# Shaping a helical minibinder for steroid delta-isomerase

This site on steroid delta-isomerase from Pseudomonadota poses a mixed chemical problem. Loops rich in glycine and proline present backbone polar groups, aliphatic residues and a tryptophan offer nonpolar surface, and arginines add positive charge. A helical binder has to complement all of these while paying for the water it displaces.

Target sequence: MDTAHKIKVVNQYIQAVSTLDLDLIREIYASNATVEDPVGSPRHEGIDAILAFYGRIKGVGVTLALKDTPKCAGNAVAFPFTATIGPTVMDIIDVFEFNEDGKVLSMKAYWGPENRK

Starting binder, 94 residues: SEELKRALSKDYLDMLDELDEALRQFDNDEITEEEVRAKFAEAKAKAVRLKASYMAEVPEKDKPLVEKYANAMGFLHEQYANELYIALKRKAAQ

Backbone model:
């Protein structure tokens, strides 16, 4: 998997969530992808469930910002970022796993209350 | 206004602190499952009452700010409920 592509998708994701661009989110994910956000919670399976999940941030005003360069290995990329929601900032790490077509097949978000800044 | 934003931020952060403390207490066996569920339910009910109170008092130009903070409160409460779900499953597996 091309490293430049993985980094491009991470930057697209950061922008898509921050602007609630659901069309871009749909393009990033495989149709049969899964999202576990946070890790340990019930998975969102398939693109319809995933879009419903991201649609729940409508009107919330979530802003994402990378904290450091994405870390690539194999068909995966892990990236540290902050999510700003109202007066709070959360430190999060997401991991994307890509399929052969360069779509995100699996996303896991590592965060919890102890990561609130 | 800046005063409204500070008041909304205080109520928002107070709710998160209450949920954080409830989760910590439950995880440390300081409160029961019934008690932590009650604390989450009360925080949700309080957020609804706070939104209604602000909407009744603020001028029309400030209602979008109240709505934004209410949406953020609801979203964060849902994410903390996911953390409670995780804690409940962990306890059940013990």
């Amino acid at each position: 998997m091309d490293t430049a592509h993985k980094i491009k998708v991470v930057n697209q994701y950061i922008q898509a969530v921050s602007t609630l661009d659901l069309d871009l989110i749909r393009e990033i994910y495989a149709s049969n992808a899964t999202v576990e956000d946070p890790v340990g919670s019930p998975r969102h399976e398939g693109i319809d469930a995933i879009l419903a999940f991201y649609g729940r941030i409508k009107g919330v005003g979530v802003t994402l910002a990378l904290k450091d360069t994405p870390k690539c290995a194999g068909n995966a990329v892990a990236f540290p970022f902050t999510a700003t929601i109202g007066p709070t900032v959360m430190d999060i790490i997401d991991v994307f796993e890509f399929n052969e077509d360069g779509k995100v097949l699996s996303m896991k978000a590592y965060w919890g209350p102890e990561n609130r800044k | 206004s800046e005063e409204l934003k500070r008041a909304l931020s205080k109520d928002y952060l107070d709710m998160l602190d209450e949920l954080d403390e409830a989760l910590r207490q439950f995880d440390n066996d300081e409160i029961t499952e019934e008690e932590v569920r009650a604390k989450f339910a009360e925080a949700k009910a309080k957020a609804v009452r706070l939104k209604a109170s602000y909407m009744a008092e603020v001028p029309e130009k400030d209602k979008p700010l109240v709505e934004k903070y209410a949406n953020a409160m609801g979203f964060l409460h849902e994410q903390y409920a996911n953390e409670l779900y995780i804690a409940l499953k962990r306890k059940a597996a013990q």

All structures and outcomes here are computed predictions, and real binding may differ. Each variant is compared with the template, meaning the best design so far.

## 1. N82R

Replacing binder Asn82 with arginine is predicted to be neutral. On helix 3, the asparagine rests against target Ser41. Arginine keeps that contact, reaches target Pro38 and hydrogen-bonds to His44, but it also approaches the positive charge of target Arg56. Repulsion may offset the gains, and the template is unchanged.

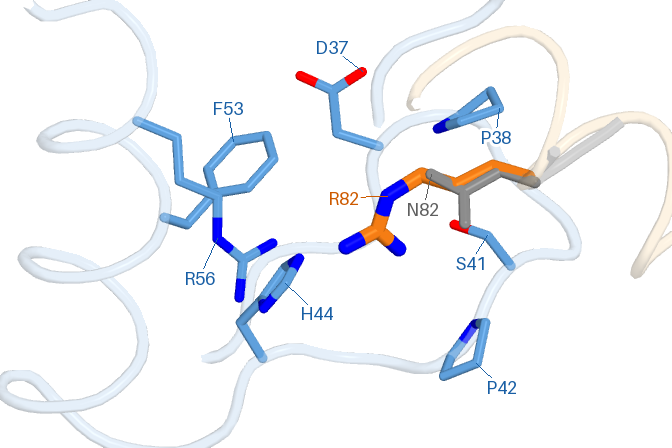
N82R near target Pro38, Ser41, His44 and Arg56, with the old side chain gray, the new one orange and target residues blue. Dashes in these pictures mark polar contacts in a single prediction; the text counts only contacts that most of the models share.

## 2. A72S

Predicted affinity falls sharply with A72S. Binder Ala72, on helix 3, only grazes target Val60 and Ile85, and the serine variant cannot be placed reliably on the target. One possible reason is that a hydroxyl between nonpolar groups loses its water without finding another partner. Alanine stays.

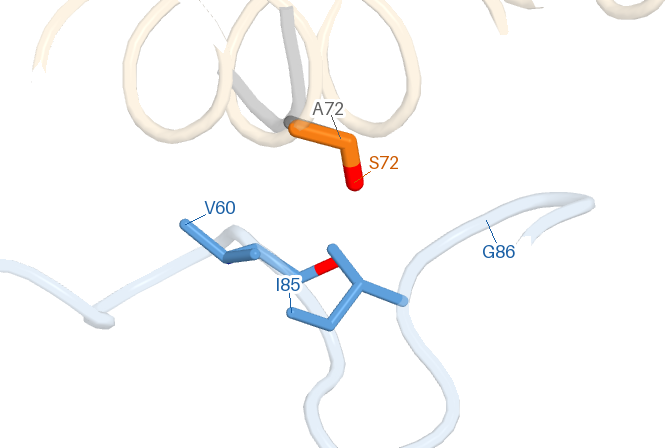
A72S laid onto the template's pose, beside target Val60, Ile85 and Gly86.

## 3. E78K

The charge reversal E78K leaves predicted binding about the same. Binder Glu78, on helix 3, forms a salt bridge with target Arg56, whereas lysine finds no lasting partner. The bridge may be worth little, as is common for solvated ion pairs, or small contact shifts elsewhere may compensate. The template keeps glutamate.

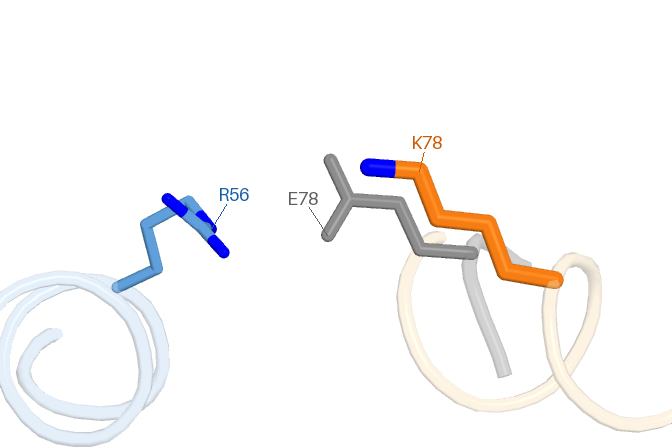
E78K shown with target Arg56.

## 4. L76A

Trimming binder Leu76 to alanine is predicted to be neutral. This helix 3 position loses its contact with target Ile85, which suggests that the contact contributes little on its own. The substitution is not carried forward.

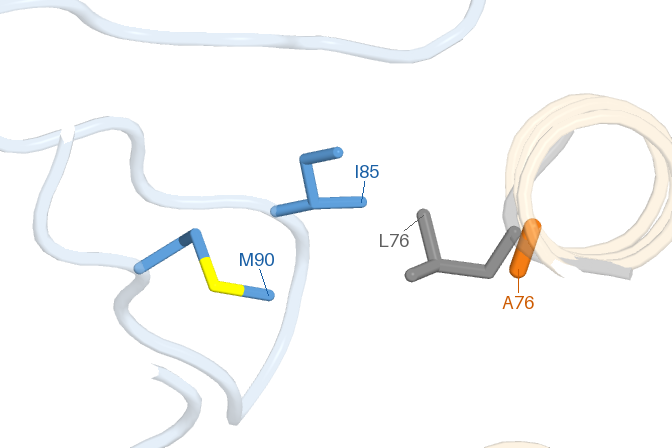
L76A shown with target Ile85 and Met90.

## 5. Y80E

Y80E is predicted to diminish binding. Binder Tyr80, on helix 3, lies against target Pro113 and hydrogen-bonds to Arg116. Glutamate gives up the proline contact and forms a salt bridge with that arginine, while binder Asp17 loses its own bridge to it. The variant seems to trade one ion pair for another while sacrificing the ring's packing, so tyrosine remains.

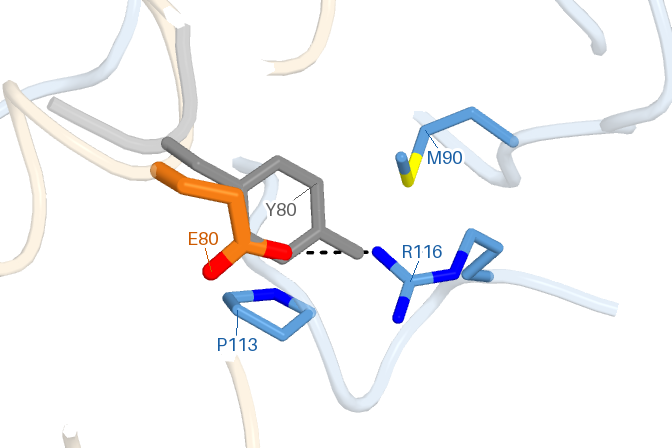
Y80E beside target Met90, Pro113 and Arg116.

## 6. L16W

Tryptophan in place of binder Leu16 is predicted to be deleterious. The leucine projects from helix 1 against target Thr88 and Arg116. The variant has no dependable modelled arrangement, so a poor fit for the bulky indole is only an inference. Leucine is retained.

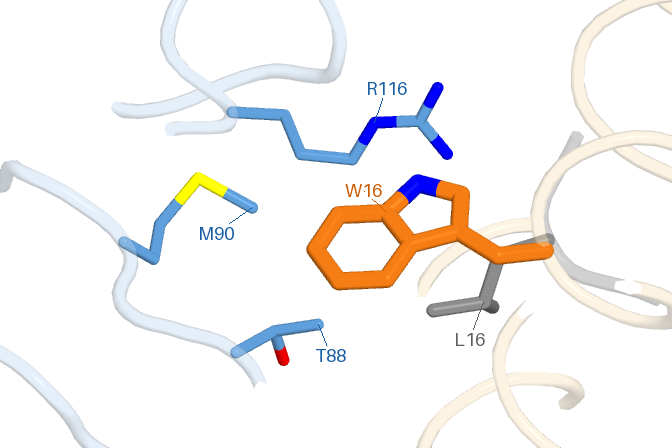
L16W with target Thr88, Met90 and Arg116.

## 7. N71Y

With N71Y, predicted affinity falls. Binder Asn71, on helix 3, touches target Gly59 and Val60 and hydrogen-bonds to the Gly59 backbone. Tyrosine touches the same pair but bonds to the backbone of target Arg56 instead. The short amide probably matches this loop's geometry better, and it stays.

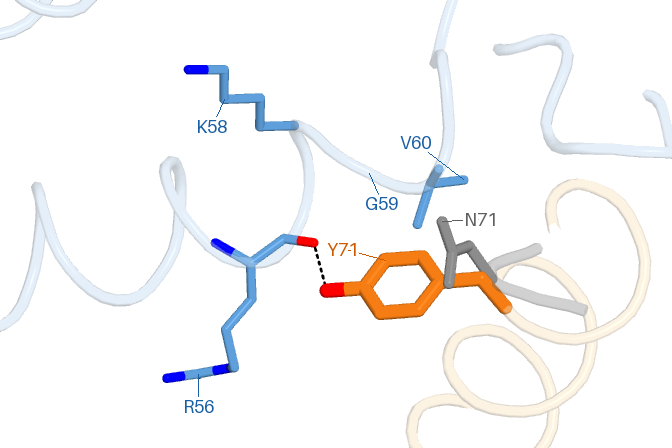
N71Y near target Arg56, Gly59 and Val60.

## 8. D20E

Lengthening binder Asp20 to glutamate is predicted to boost binding. Both acids reach from helix 1 to form a salt bridge with target Arg116, but glutamate also meets Pro113. Its extra methylene plausibly adds packing while preserving the charge pair. Elsewhere, binder Tyr69 and Ala72 gain contacts, and binder Tyr12 eases away from target Pro87. This variant becomes the template.

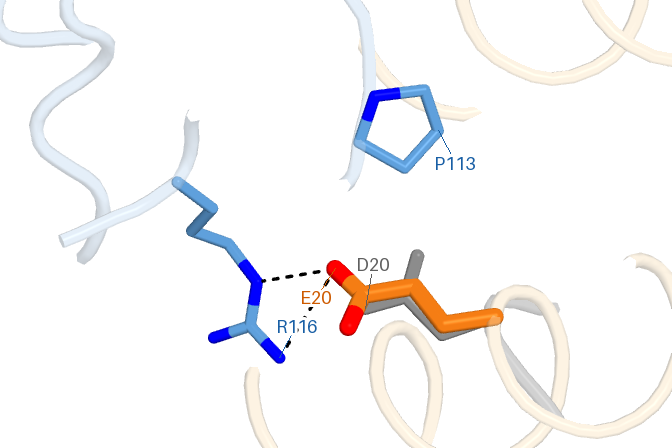
D20E beside target Pro113 and Arg116.

## 9. Y12L

Predicted affinity rises with Y12L. In the current template, binder Tyr12 on helix 1 hardly reaches target Pro87, while leucine settles against it. Binder Ser9 and Leu16 also gain contacts with target Pro87 and Thr88, respectively. The smaller side chain may let helix 1 seat better, outweighing losses on helix 3 that include the hydrogen bond from binder Tyr80 to target Arg116. Y12L joins D20E in the template.

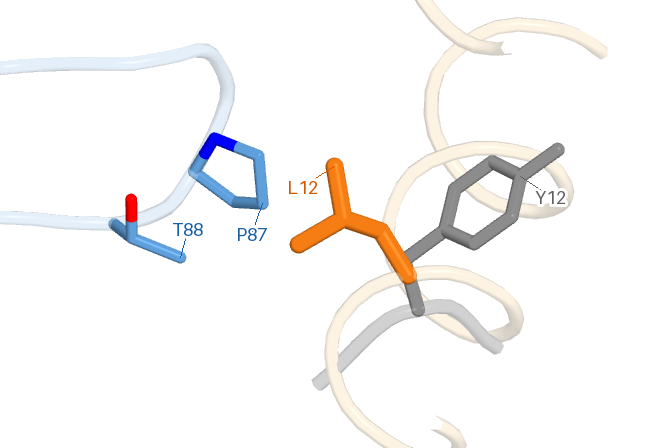
Y12L with target Pro87 and Thr88.

## 10. A72V

A72V is predicted to diminish binding. Valine makes fuller contact with target Val60 and Ile85 than binder Ala72 does, so the contacts alone do not explain the result. Taken with the serine variant, it suggests a tight spot suited to a small nonpolar group. Valine's lower helix propensity may also matter. Alanine is kept.

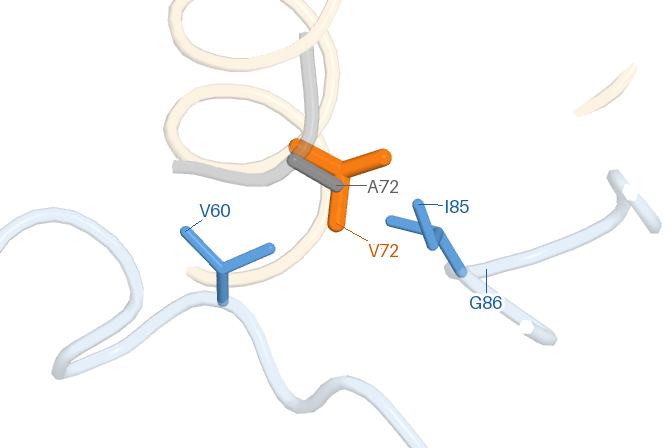
A72V next to target Val60, Ile85 and Gly86.

## 11. L16F

Phenylalanine at binder position 16 is predicted to be strongly deleterious. It touches target Thr88 and Arg116 just as leucine does, leaving no obvious cause for so large a drop. Since tryptophan also fares poorly, this position may suit a branched aliphatic shape better than a flat ring. Leucine stays in the template.

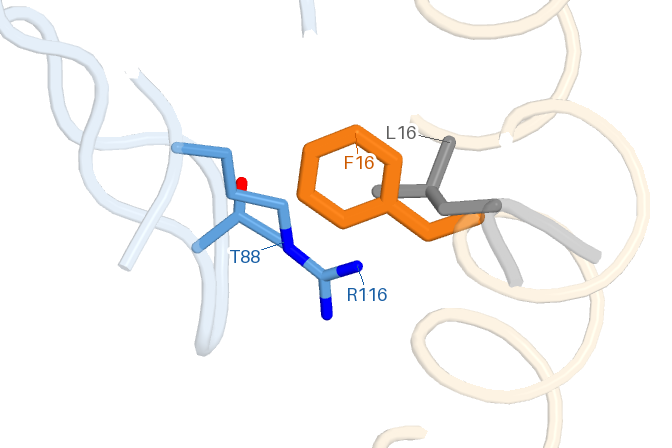
L16F beside target Thr88 and Arg116.

## 12. N82R

On the template carrying D20E and Y12L, N82R is predicted to be beneficial. Binder Asn82 here touches target Pro38 and Ser41. Arginine keeps both contacts and adds hydrogen bonds to target Ser41 and His44 and to the backbones of Asp37 and Pro42.

The same substitution is neutral in variant 1, where it sits near target Arg56 and bonds only to His44. The helix 1 changes may shift the binder enough for the guanidinium group, a versatile hydrogen-bond donor, to engage the loop fully. Arginine is carried forward.

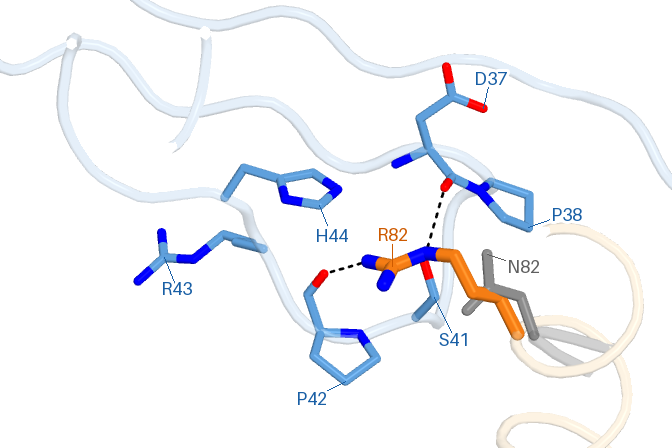
N82R with target Asp37, Pro38, Ser41, Pro42 and His44.

## 13. Y85W

Predicted affinity holds steady with Y85W. Binder Tyr85, late in helix 3, lies over target Ser41 and Pro42, and tryptophan extends that coverage to Gly40. The smaller ring apparently supplies most of the useful surface already, and the template keeps it.

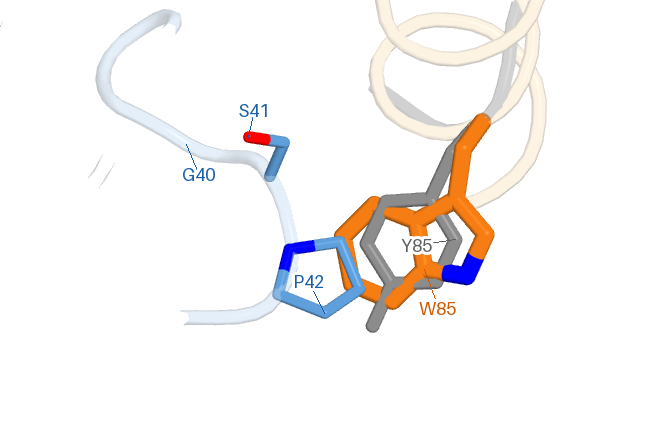
Y85W alongside target Gly40, Ser41 and Pro42.

## 14. E83V

Exchanging binder Glu83 for valine is predicted to boost binding. Both side chains reach from helix 3 to target Trp111 and Pro113, so the gain probably reflects the kind of contact: valine covers these largely nonpolar rings without the cost of desolvating a carboxylate. Binder Arg82 loses its contact with target Pro38, but the variant still becomes the template.

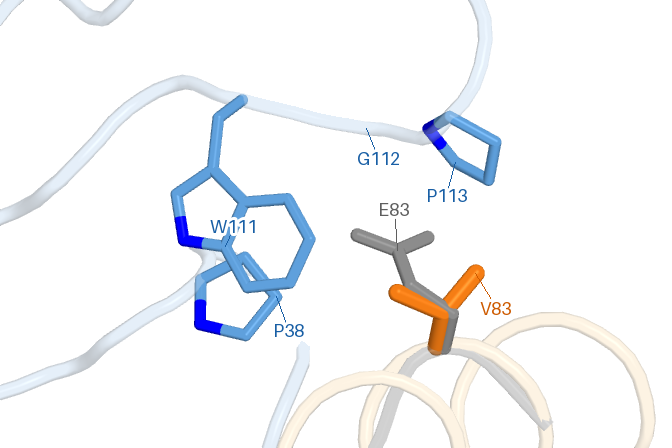
E83V near target Pro38, Trp111 and Pro113.

## 15. K68L

K68L is predicted to be neutral. Binder Lys68, on helix 3, leans on target Val60, and leucine does likewise. The methylenes of lysine may already provide all the nonpolar contact available here, so lysine remains.

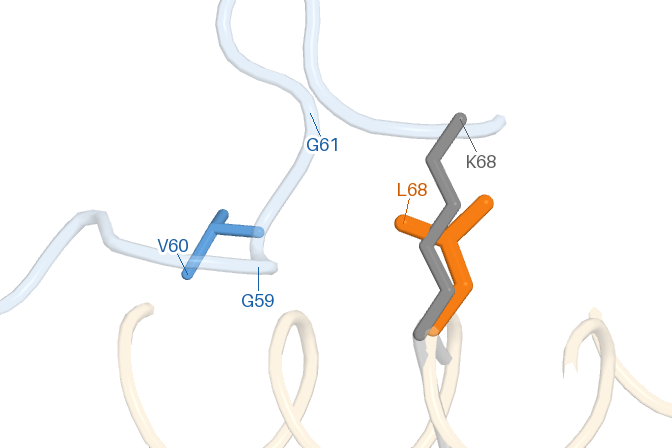
K68L beside target Gly59, Val60 and Gly61.

## 16. E78R

E78R makes no appreciable difference to predicted affinity. Binder Glu78 now only brushes target Arg56, while arginine lies against it despite their like charges. Together with E78K, this suggests that charge matters little at this position. Glutamate is retained.

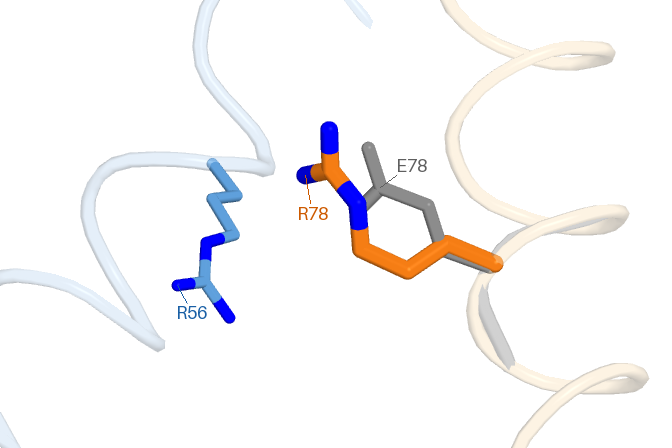
E78R shown with target Arg56.

## The resulting design

The best design overall is variant 14, which combines Y12L, D20E, N82R and E83V. Its predicted binding is far better than that of the start, and its interface is modelled with confidence.

Final sequence: SEELKRALSKDLLDMLDELEEALRQFDNDEITEEEVRAKFAEAKAKAVRLKASYMAEVPEKDKPLVEKYANAMGFLHEQYARVLYIALKRKAAQ

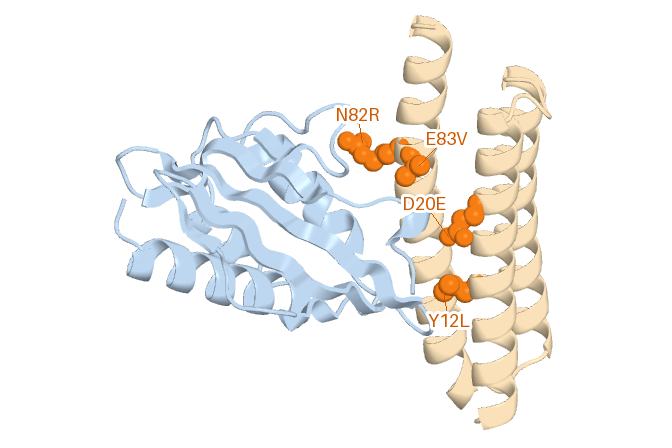
The whole final complex, with the target pale blue, the binder pale orange and the side chains that differ from the start as orange spheres.

## What this target wants from a binder

On binder helix 1, the predictions favor leucines at 12 and 16 against target Pro87 and Thr88. Acids at binder positions 17 and 20 pair with target Arg116, with glutamate preferred at 20.

On binder helix 3, they favor Asn71 for the backbone of target Gly59, a small Ala72, and Tyr80 and Val83 over the target's Trp111 and Pro113 patch. With the helix 1 changes in place, binder Arg82 suits the target loop from Asp37 to His44. Binder Phe75 covers target Ile57, Val60 and Ile85, although no variant tests it. Binder positions 68, 76, 78 and 85 tolerate the substitutions tried.

The predictions disfavor aromatic rings at binder position 16, tyrosine at 71, serine or valine at 72, and glutamate at 80 or 83, where the target appears to prefer nonpolar cover.